# An antibody Fv against an E. coli HPr domain

The target was the HPr domain of the multiphosphoryl transfer protein from Escherichia coli O157:H7: MLTIQFLCPLPNGLHARPAWELKEQCSQWQSEITFINHRQNAKADAKSSLALIGTGTLFNDSCSLNISGSDEEQARRVLEEYIQVRFIDS

The starting Fv was: VH: EVQLVQSGAEVKKPGSSVKVSCKASGGTYNFRLVSWVRQAPGQGLEWMGVIILKDGKTNYAQKFQGRVTITADESTSTAYMELSSLRSEDTAVYYCARGKGNFIYIAYWGQGTLVTVSS VL: NFMLTQPHSVSESPGKTVTISCTRSSGSIEDYPVQWYQQRPGSAPTTVIYENSNRPSGVPDRFSGSIDSSSNSASLTISGLKTEDEADYYCQSTELSNKIFVFGGGTKLTVL

The predicted pose of the binder on its target:
Amino acid sequence: MLTIQFLCPLPNGLHARPAWELKEQCSQWQSEITFINHRQNAKADAKSSLALIGTGTLFNDSCSLNISGSDEEQARRVLEEYIQVRFIDS
Amino acid sequence: EVQLVQSGAEVKKPGSSVKVSCKASGGTYNFRLVSWVRQAPGQGLEWMGVIILKDGKTNYAQKFQGRVTITADESTSTAYMELSSLRSEDTAVYYCARGKGNFIYIAYWGQGTLVTVSS
Amino acid sequence: NFMLTQPHSVSESPGKTVTISCTRSSGSIEDYPVQWYQQRPGSAPTTVIYENSNRPSGVPDRFSGSIDSSSNSASLTISGLKTEDEADYYCQSTELSNKIFVFGGGTKLTVL
């Protein structure tokens, strides 16, 4: 299992549009991917946009993606890049 | 290449304050999290506090609560740490430590700033 | 609040392998990834491992990190030891809700 830890960069929080985009990025992989909001102590299947929205994630909340599966190394590299440069809210 | 350049060494008297700066240069990284860490001579690394950029929220180690103030000026890519009511045991090298992008782990360290507190 | 406990010192010969432990006092090591920093004498720390096992660009692959849930500990392993590896090594973890950073006490590695 590999873990990516980040601050939620979305000024309006993890609402429907960015949750759908994150779900699309996570759904490309065979690995199980769990999203954790550490302020809310909430866990979600990162391949479900409804579950992601349900975490109540707000700007600058501490988050984790836990990635576990046969393709976890490749998933981690691509998701790290996504979180670094493309996981943004306009 | 991101570089963190800190202000120069300072000699201070007991009871005074010091303000250390940390400027990021090079690269195009967005920093969200800046920590300050100190190291007394011959001692280990000691976390002092953090500032979260964009909202300016801070959290300080209990040992420094009431004496430390961490601020940032995002227009100049500079973070600051001010420590007041200095004592001889505050003699240390002070480091800024910054994340990469939105990540929480420390990716970059400044060169350190020696602050000497003596009478 | 939690503590990270490291051995005070370790030593080993060039070409051999050393492992530096980092034991977490409370909360599961699995939930709070560990970073490792190298600090050579007179220098600032540098990150050699982040998020348990990842190497930043430029860090040799002879540096590796792992965790062990049964002992609630992290380990930094350095194989093929070189004299340039002689340094202090610190583990670090974060209490994520409040962004509180905690460092281990440090381990002095001597390469003889």

The site spanned the target's strand residues Leu2 to Leu7, neighbouring patches around His38 and Asn60, and a helix face bearing Arg76, Glu80, Ile83 and Gln84. Binder residues are marked VH or VL, unmarked residues belong to the target, and numbering is sequential along each chain. All structures and binding outcomes were computer predictions, not measurements. Each trial mutated the parent, the best design so far.

## CDR-H3, CDR-L2 and the helix face

Trial 1 changed VH phenylalanine 103 to asparagine, removing a CDR-H3 ring that lay against Ile4, Glu80, Ile83 and Gln84. Relative to the parent, the predicted interaction was weaker. The asparagine hydrogen-bonded to Gln84 and the Gln5 backbone but lost the other three partners, probably because it was too short.

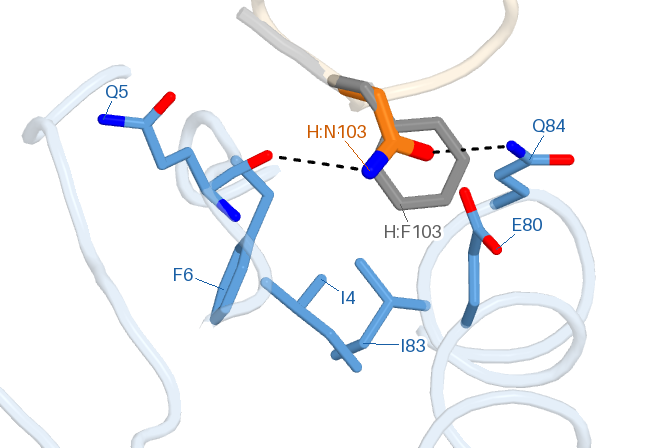
VH phenylalanine 103 (gray) to asparagine (orange), with target residues including Ile4, Glu80 and Gln84 in blue. The close-ups each come from a single predicted structure, whose polar contacts are dashed; only those that persist from model to model count as bonds in the text.

Trial 2 combined VH phenylalanine 103 to lysine with VL aspartate 31 to tyrosine and VL tyrosine 32 to glutamate. In CDR-L1, the aspartate had grazed Gln5 and His38, and the tyrosine had no steady partner. This design was predicted to bind more tightly and became the parent. VH Lys103 formed a salt bridge with Glu80 and hydrogen-bonded to the Gln5 backbone, VL Tyr31 met Ile36, and VL Glu32 stayed free. The charge pair plausibly helped, but no mutation was isolated.

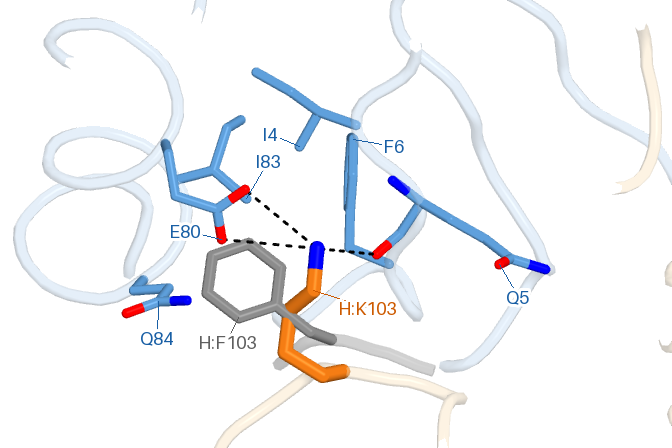
VH phenylalanine 103 to lysine, beside Gln5, Glu80 and Gln84.

Trial 3 changed VL asparagine 54 to glutamine in CDR-L2, where the asparagine only brushed Arg76. Predicted binding went up, and the mutation was kept. The glutamine lay against Arg76 and hydrogen-bonded to it, while VL Glu51 gained a salt bridge to the same arginine. One extra methylene apparently brought the amide within reach.

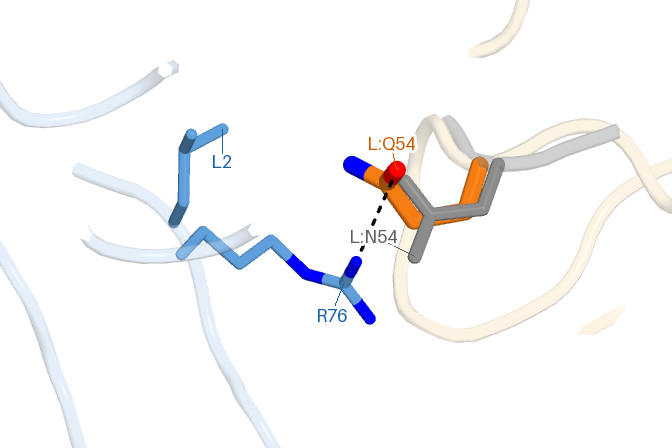
VL asparagine 54 to glutamine, with Leu2 and Arg76.

## The loops along the strands

Trial 4 changed VH arginine 32 to leucine, VH asparagine 102 to methionine and VL leucine 96 to serine. The arginine had touched Pro9 and Phe59 and hydrogen-bonded to Asn60; the asparagine had bonded to Leu7, Ile83 and Gln84; the leucine had covered Gln5, His38 and Ser62. The variant was predicted to bind far worse and was dropped. VH Leu32 met Leu7, VH Met102 reached Pro9 and Ile88, and VL Ser96 bonded to Gln5, but these positions lost their hydrogen bonds to Asn60, Ile83 and Ser62. Those losses may explain the fall, though the blame could not be divided.

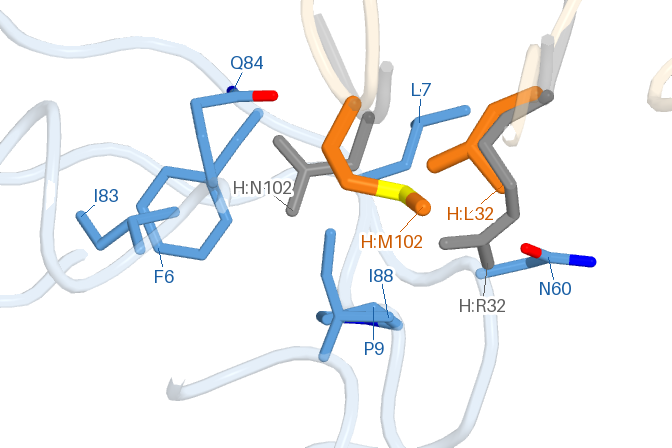
VH asparagine 102 to methionine and VH arginine 32 to leucine, around Leu7, Pro9, Asn60 and Ile83.

Trial 5 changed VH isoleucine 104 to tyrosine, VH tyrosine 105 to histidine and VL serine 97 to histidine. The isoleucine had rested on Gln5, Phe6, Leu7 and Ser62, while the tyrosine skimmed Gln5 and the serine His38 and Arg39. Together they left predicted binding much as it was, and the parent stayed. VL His97 bonded to the His38 and Arg39 backbones, perhaps offsetting the reduced packing of VH Tyr104.

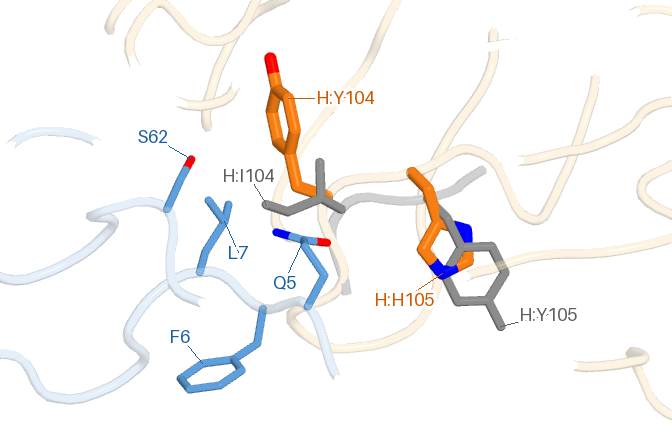
VH isoleucine 104 to tyrosine and VH tyrosine 105 to histidine, with Gln5, Phe6, Leu7 and Ser62.

Trial 6 changed VL proline 33 to alanine, where the ring had sat against Thr3 and Gln5. Versus the parent, this was the stronger predicted binder, and it was carried forward. The backbones of VL Ala33 and VL Tyr31 both gained hydrogen bonds to Gln5. Replacing proline restores a backbone NH and some flexibility, which probably let CDR-L1 settle.

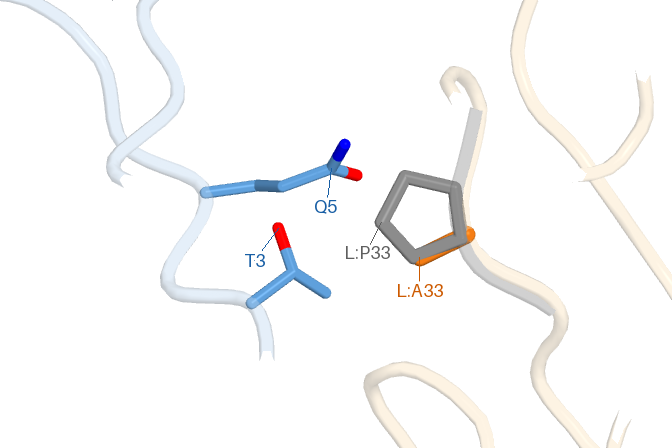
VL proline 33 to alanine, beside Thr3 and Gln5.

## Around Glu80 and the base of CDR-L1

Trial 7 changed VH lysine 103 to tyrosine, at the position that paired with Glu80 and lay near the like-charged Arg76. The modelled interaction was neither stronger nor weaker, so lysine remained. The tyrosine hydrogen-bonded to Glu80 and still contacted Gln84, suggesting that a neutral donor could replace the salt bridge.

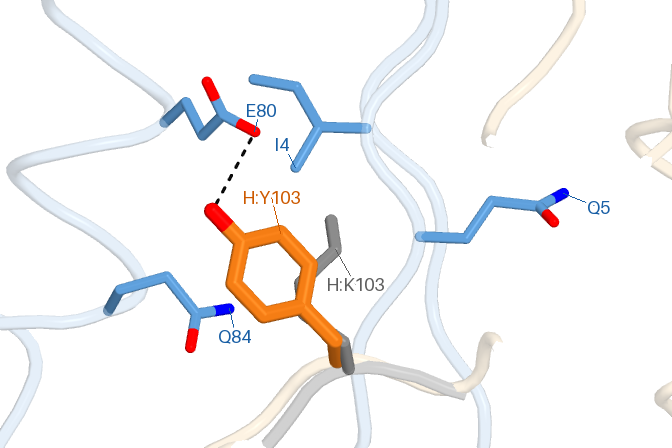
VH lysine 103 to tyrosine, with Gln5, Glu80 and Gln84.

Trial 8 changed VL valine 34 to alanine, at a position without steady target contact. The variant was predicted to bind slightly more tightly and became the parent. The alanine made no steady contact either. VL Glu51 and VL Leu96 regained packing against Gln5, and VL Tyr31 traded Ile36 and Lys43 for Met1, so any benefit was presumably indirect.

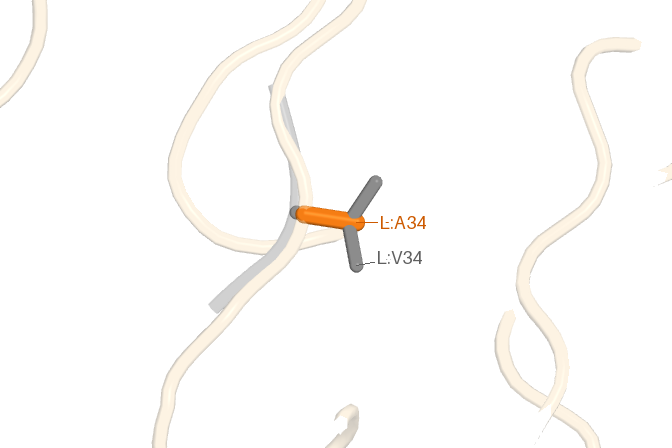
VL valine 34 to alanine, with no target residue near enough to draw.

Trial 9 changed VH aspartate 55 to histidine, VH lysine 103 to tyrosine and VL glutamine 54 to tryptophan. The old residues had made polar contacts with Asn60, Glu80 and Arg76, respectively. Computed binding went down, and the parent stood. VH His55 leaned on Phe59 and VL Trp54 on Leu2, Arg76 and Arg77, each giving up a hydrogen bond. Since the tyrosine alone had been neutral in the previous parent, these two were the likelier causes.

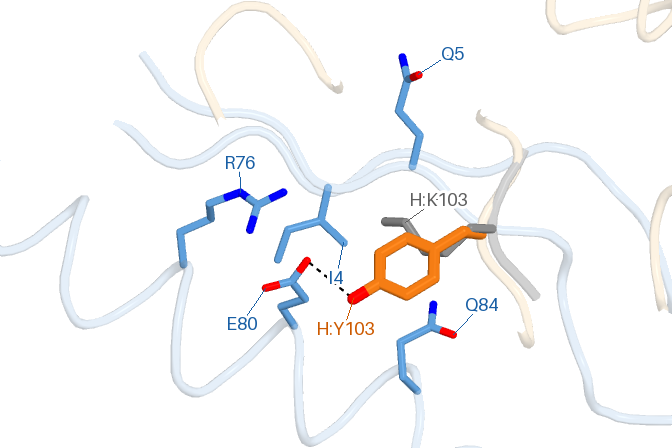
VH lysine 103 to tyrosine, near Arg76, Glu80 and Gln84.

## The centre of the interface

Trial 10 changed VH isoleucine 104 to methionine, over Gln5, Phe6, Leu7 and Ser62. The variant was expected to bind about equally and was not kept. Methionine retained all but Gln5, so this patch seemed tolerant of another hydrophobic shape.

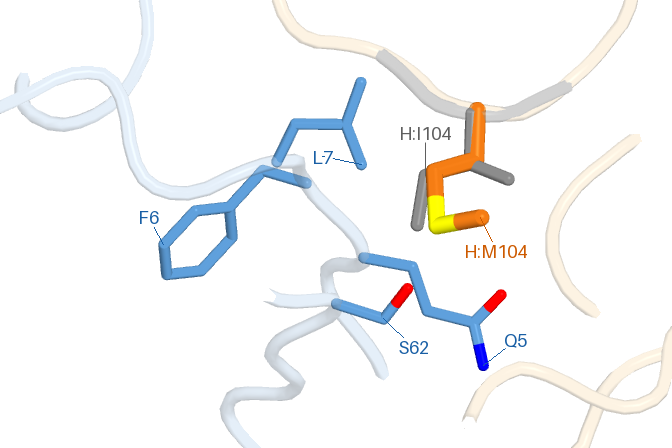
VH isoleucine 104 to methionine, with Gln5, Phe6, Leu7 and Ser62.

Trial 11 changed VH isoleucine 52 to valine, VH lysine 103 to arginine and VL lysine 99 to histidine. The first and third had each contacted Leu7 and Asn60, and the second had paired with Glu80. The mutations left modelled binding essentially unchanged and were set aside. VH Val52 lost Leu7, VH Arg103 kept the salt bridge, and VL His99 bonded to Ser62 instead of Asn60. Small gains and losses may have cancelled.

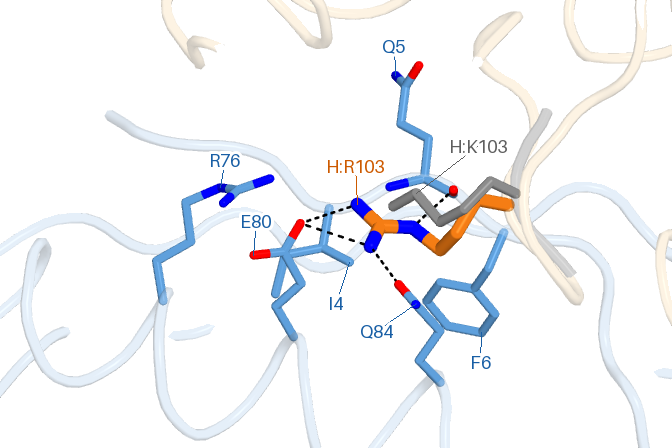
VH lysine 103 to arginine, beside Arg76, Glu80 and Gln84.

Trial 12 changed only the Glu80 partner, VH lysine 103 to arginine. Versus the parent, it was predicted to be an equally good binder, and lysine stayed. Arginine preserved the lysine's contacts and added a hydrogen bond to Gln84, but VH Asn102 lost its own, possibly an even exchange.

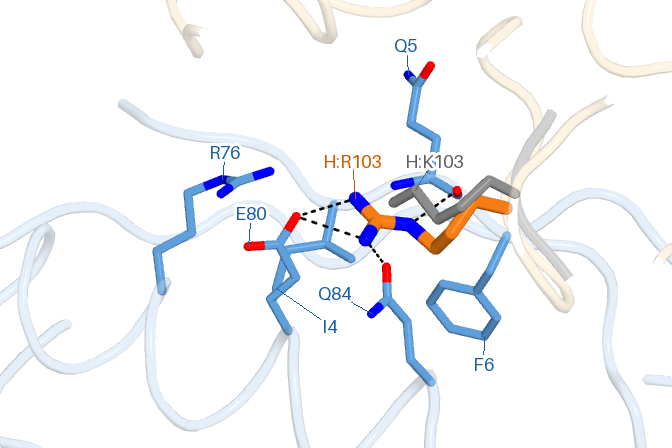
VH lysine 103 to arginine, with Gln5, Arg76, Glu80 and Gln84.

## Across the site from Arg76 to Asn60

Trial 13 changed VL glutamine 54 to lysine, replacing the amide bonded to Arg76. The computed interaction was no stronger or weaker, so glutamine remained. The lysine still lay along Arg76 and formed a salt bridge with Glu73, which perhaps balanced repulsion from the arginine.

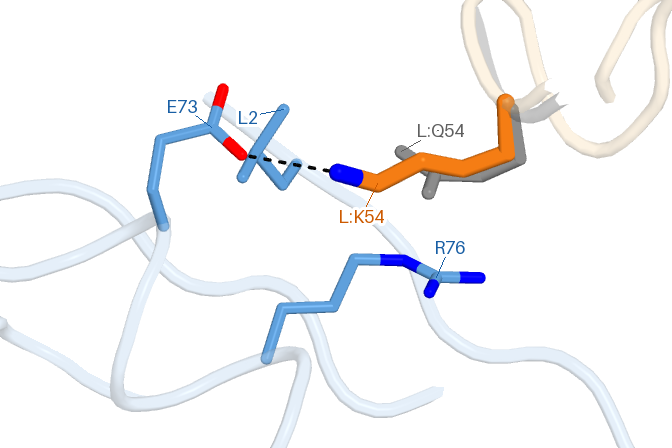
VL glutamine 54 to lysine, with Leu2, Glu73 and Arg76.

Trial 14 changed VH isoleucine 104 to leucine, against Gln5 through Leu7 and Ser62. It was predicted to bind much like the parent, which was retained. Leucine held all but Ser62, again suggesting that exact shape mattered little.

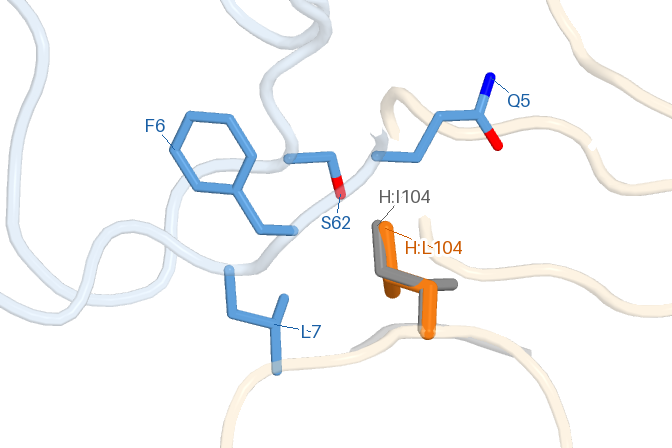
VH isoleucine 104 to leucine, beside Gln5, Phe6, Leu7 and Ser62.

Trial 15 changed VH leucine 53 to tyrosine in CDR-H2, where the backbone hydrogen-bonded to Asn60. Predicted binding stayed put, as did the parent. Tyrosine made the same bond and nothing more, so the side chain probably contributed little.

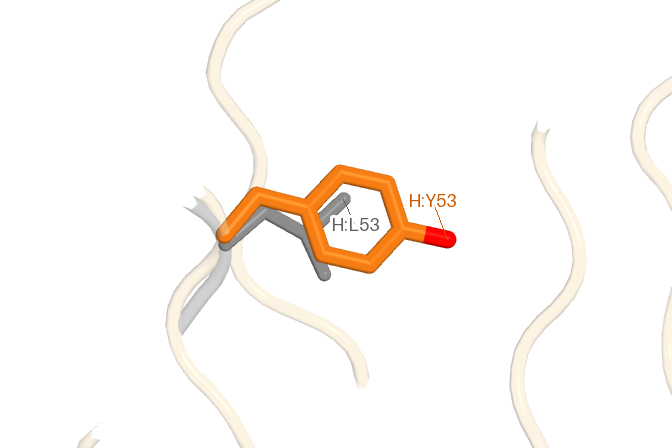
VH leucine 53 to tyrosine, with no target residue close enough to show.

## The whole interface

The best design came from trial 8 and was predicted to bind far better than the start, with a confidently modelled interface: VH: EVQLVQSGAEVKKPGSSVKVSCKASGGTYNFRLVSWVRQAPGQGLEWMGVIILKDGKTNYAQKFQGRVTITADESTSTAYMELSSLRSEDTAVYYCARGKGNKIYIAYWGQGTLVTVSS VL: NFMLTQPHSVSESPGKTVTISCTRSSGSIEYEAAQWYQQRPGSAPTTVIYENSQRPSGVPDRFSGSIDSSSNSASLTISGLKTEDEADYYCQSTELSNKIFVFGGGTKLTVL

It carried VH Lys103 and VL Tyr31, VL Glu32, VL Ala33, VL Ala34 and VL Gln54.

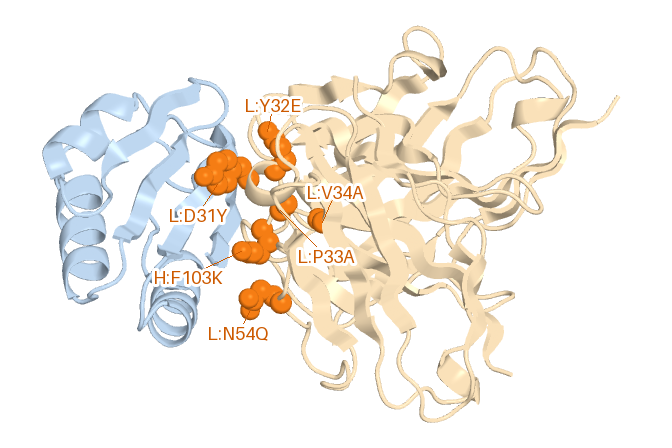
The final complex, with the target pale blue, the binder pale orange and the mutated side chains as orange spheres.

On the helix, the predictions favored long, polar-tipped side chains: lysine, arginine or tyrosine at VH 103 to reach Glu80, and glutamine or lysine at VL 54 alongside Arg76. Along the strands, they favored alanine over proline at VL 33, apparently for backbone bonding to Gln5, and slightly preferred alanine at VL 34. VH 104 accepted isoleucine, leucine or methionine over Phe6 and Leu7.

They argued against the short asparagine at VH 103 or VL 54. They also favored keeping VH Arg32, VH Asp55, VH Asn102 and VL Leu96 and avoiding tryptophan at VL 54, although that evidence came only from combined mutations.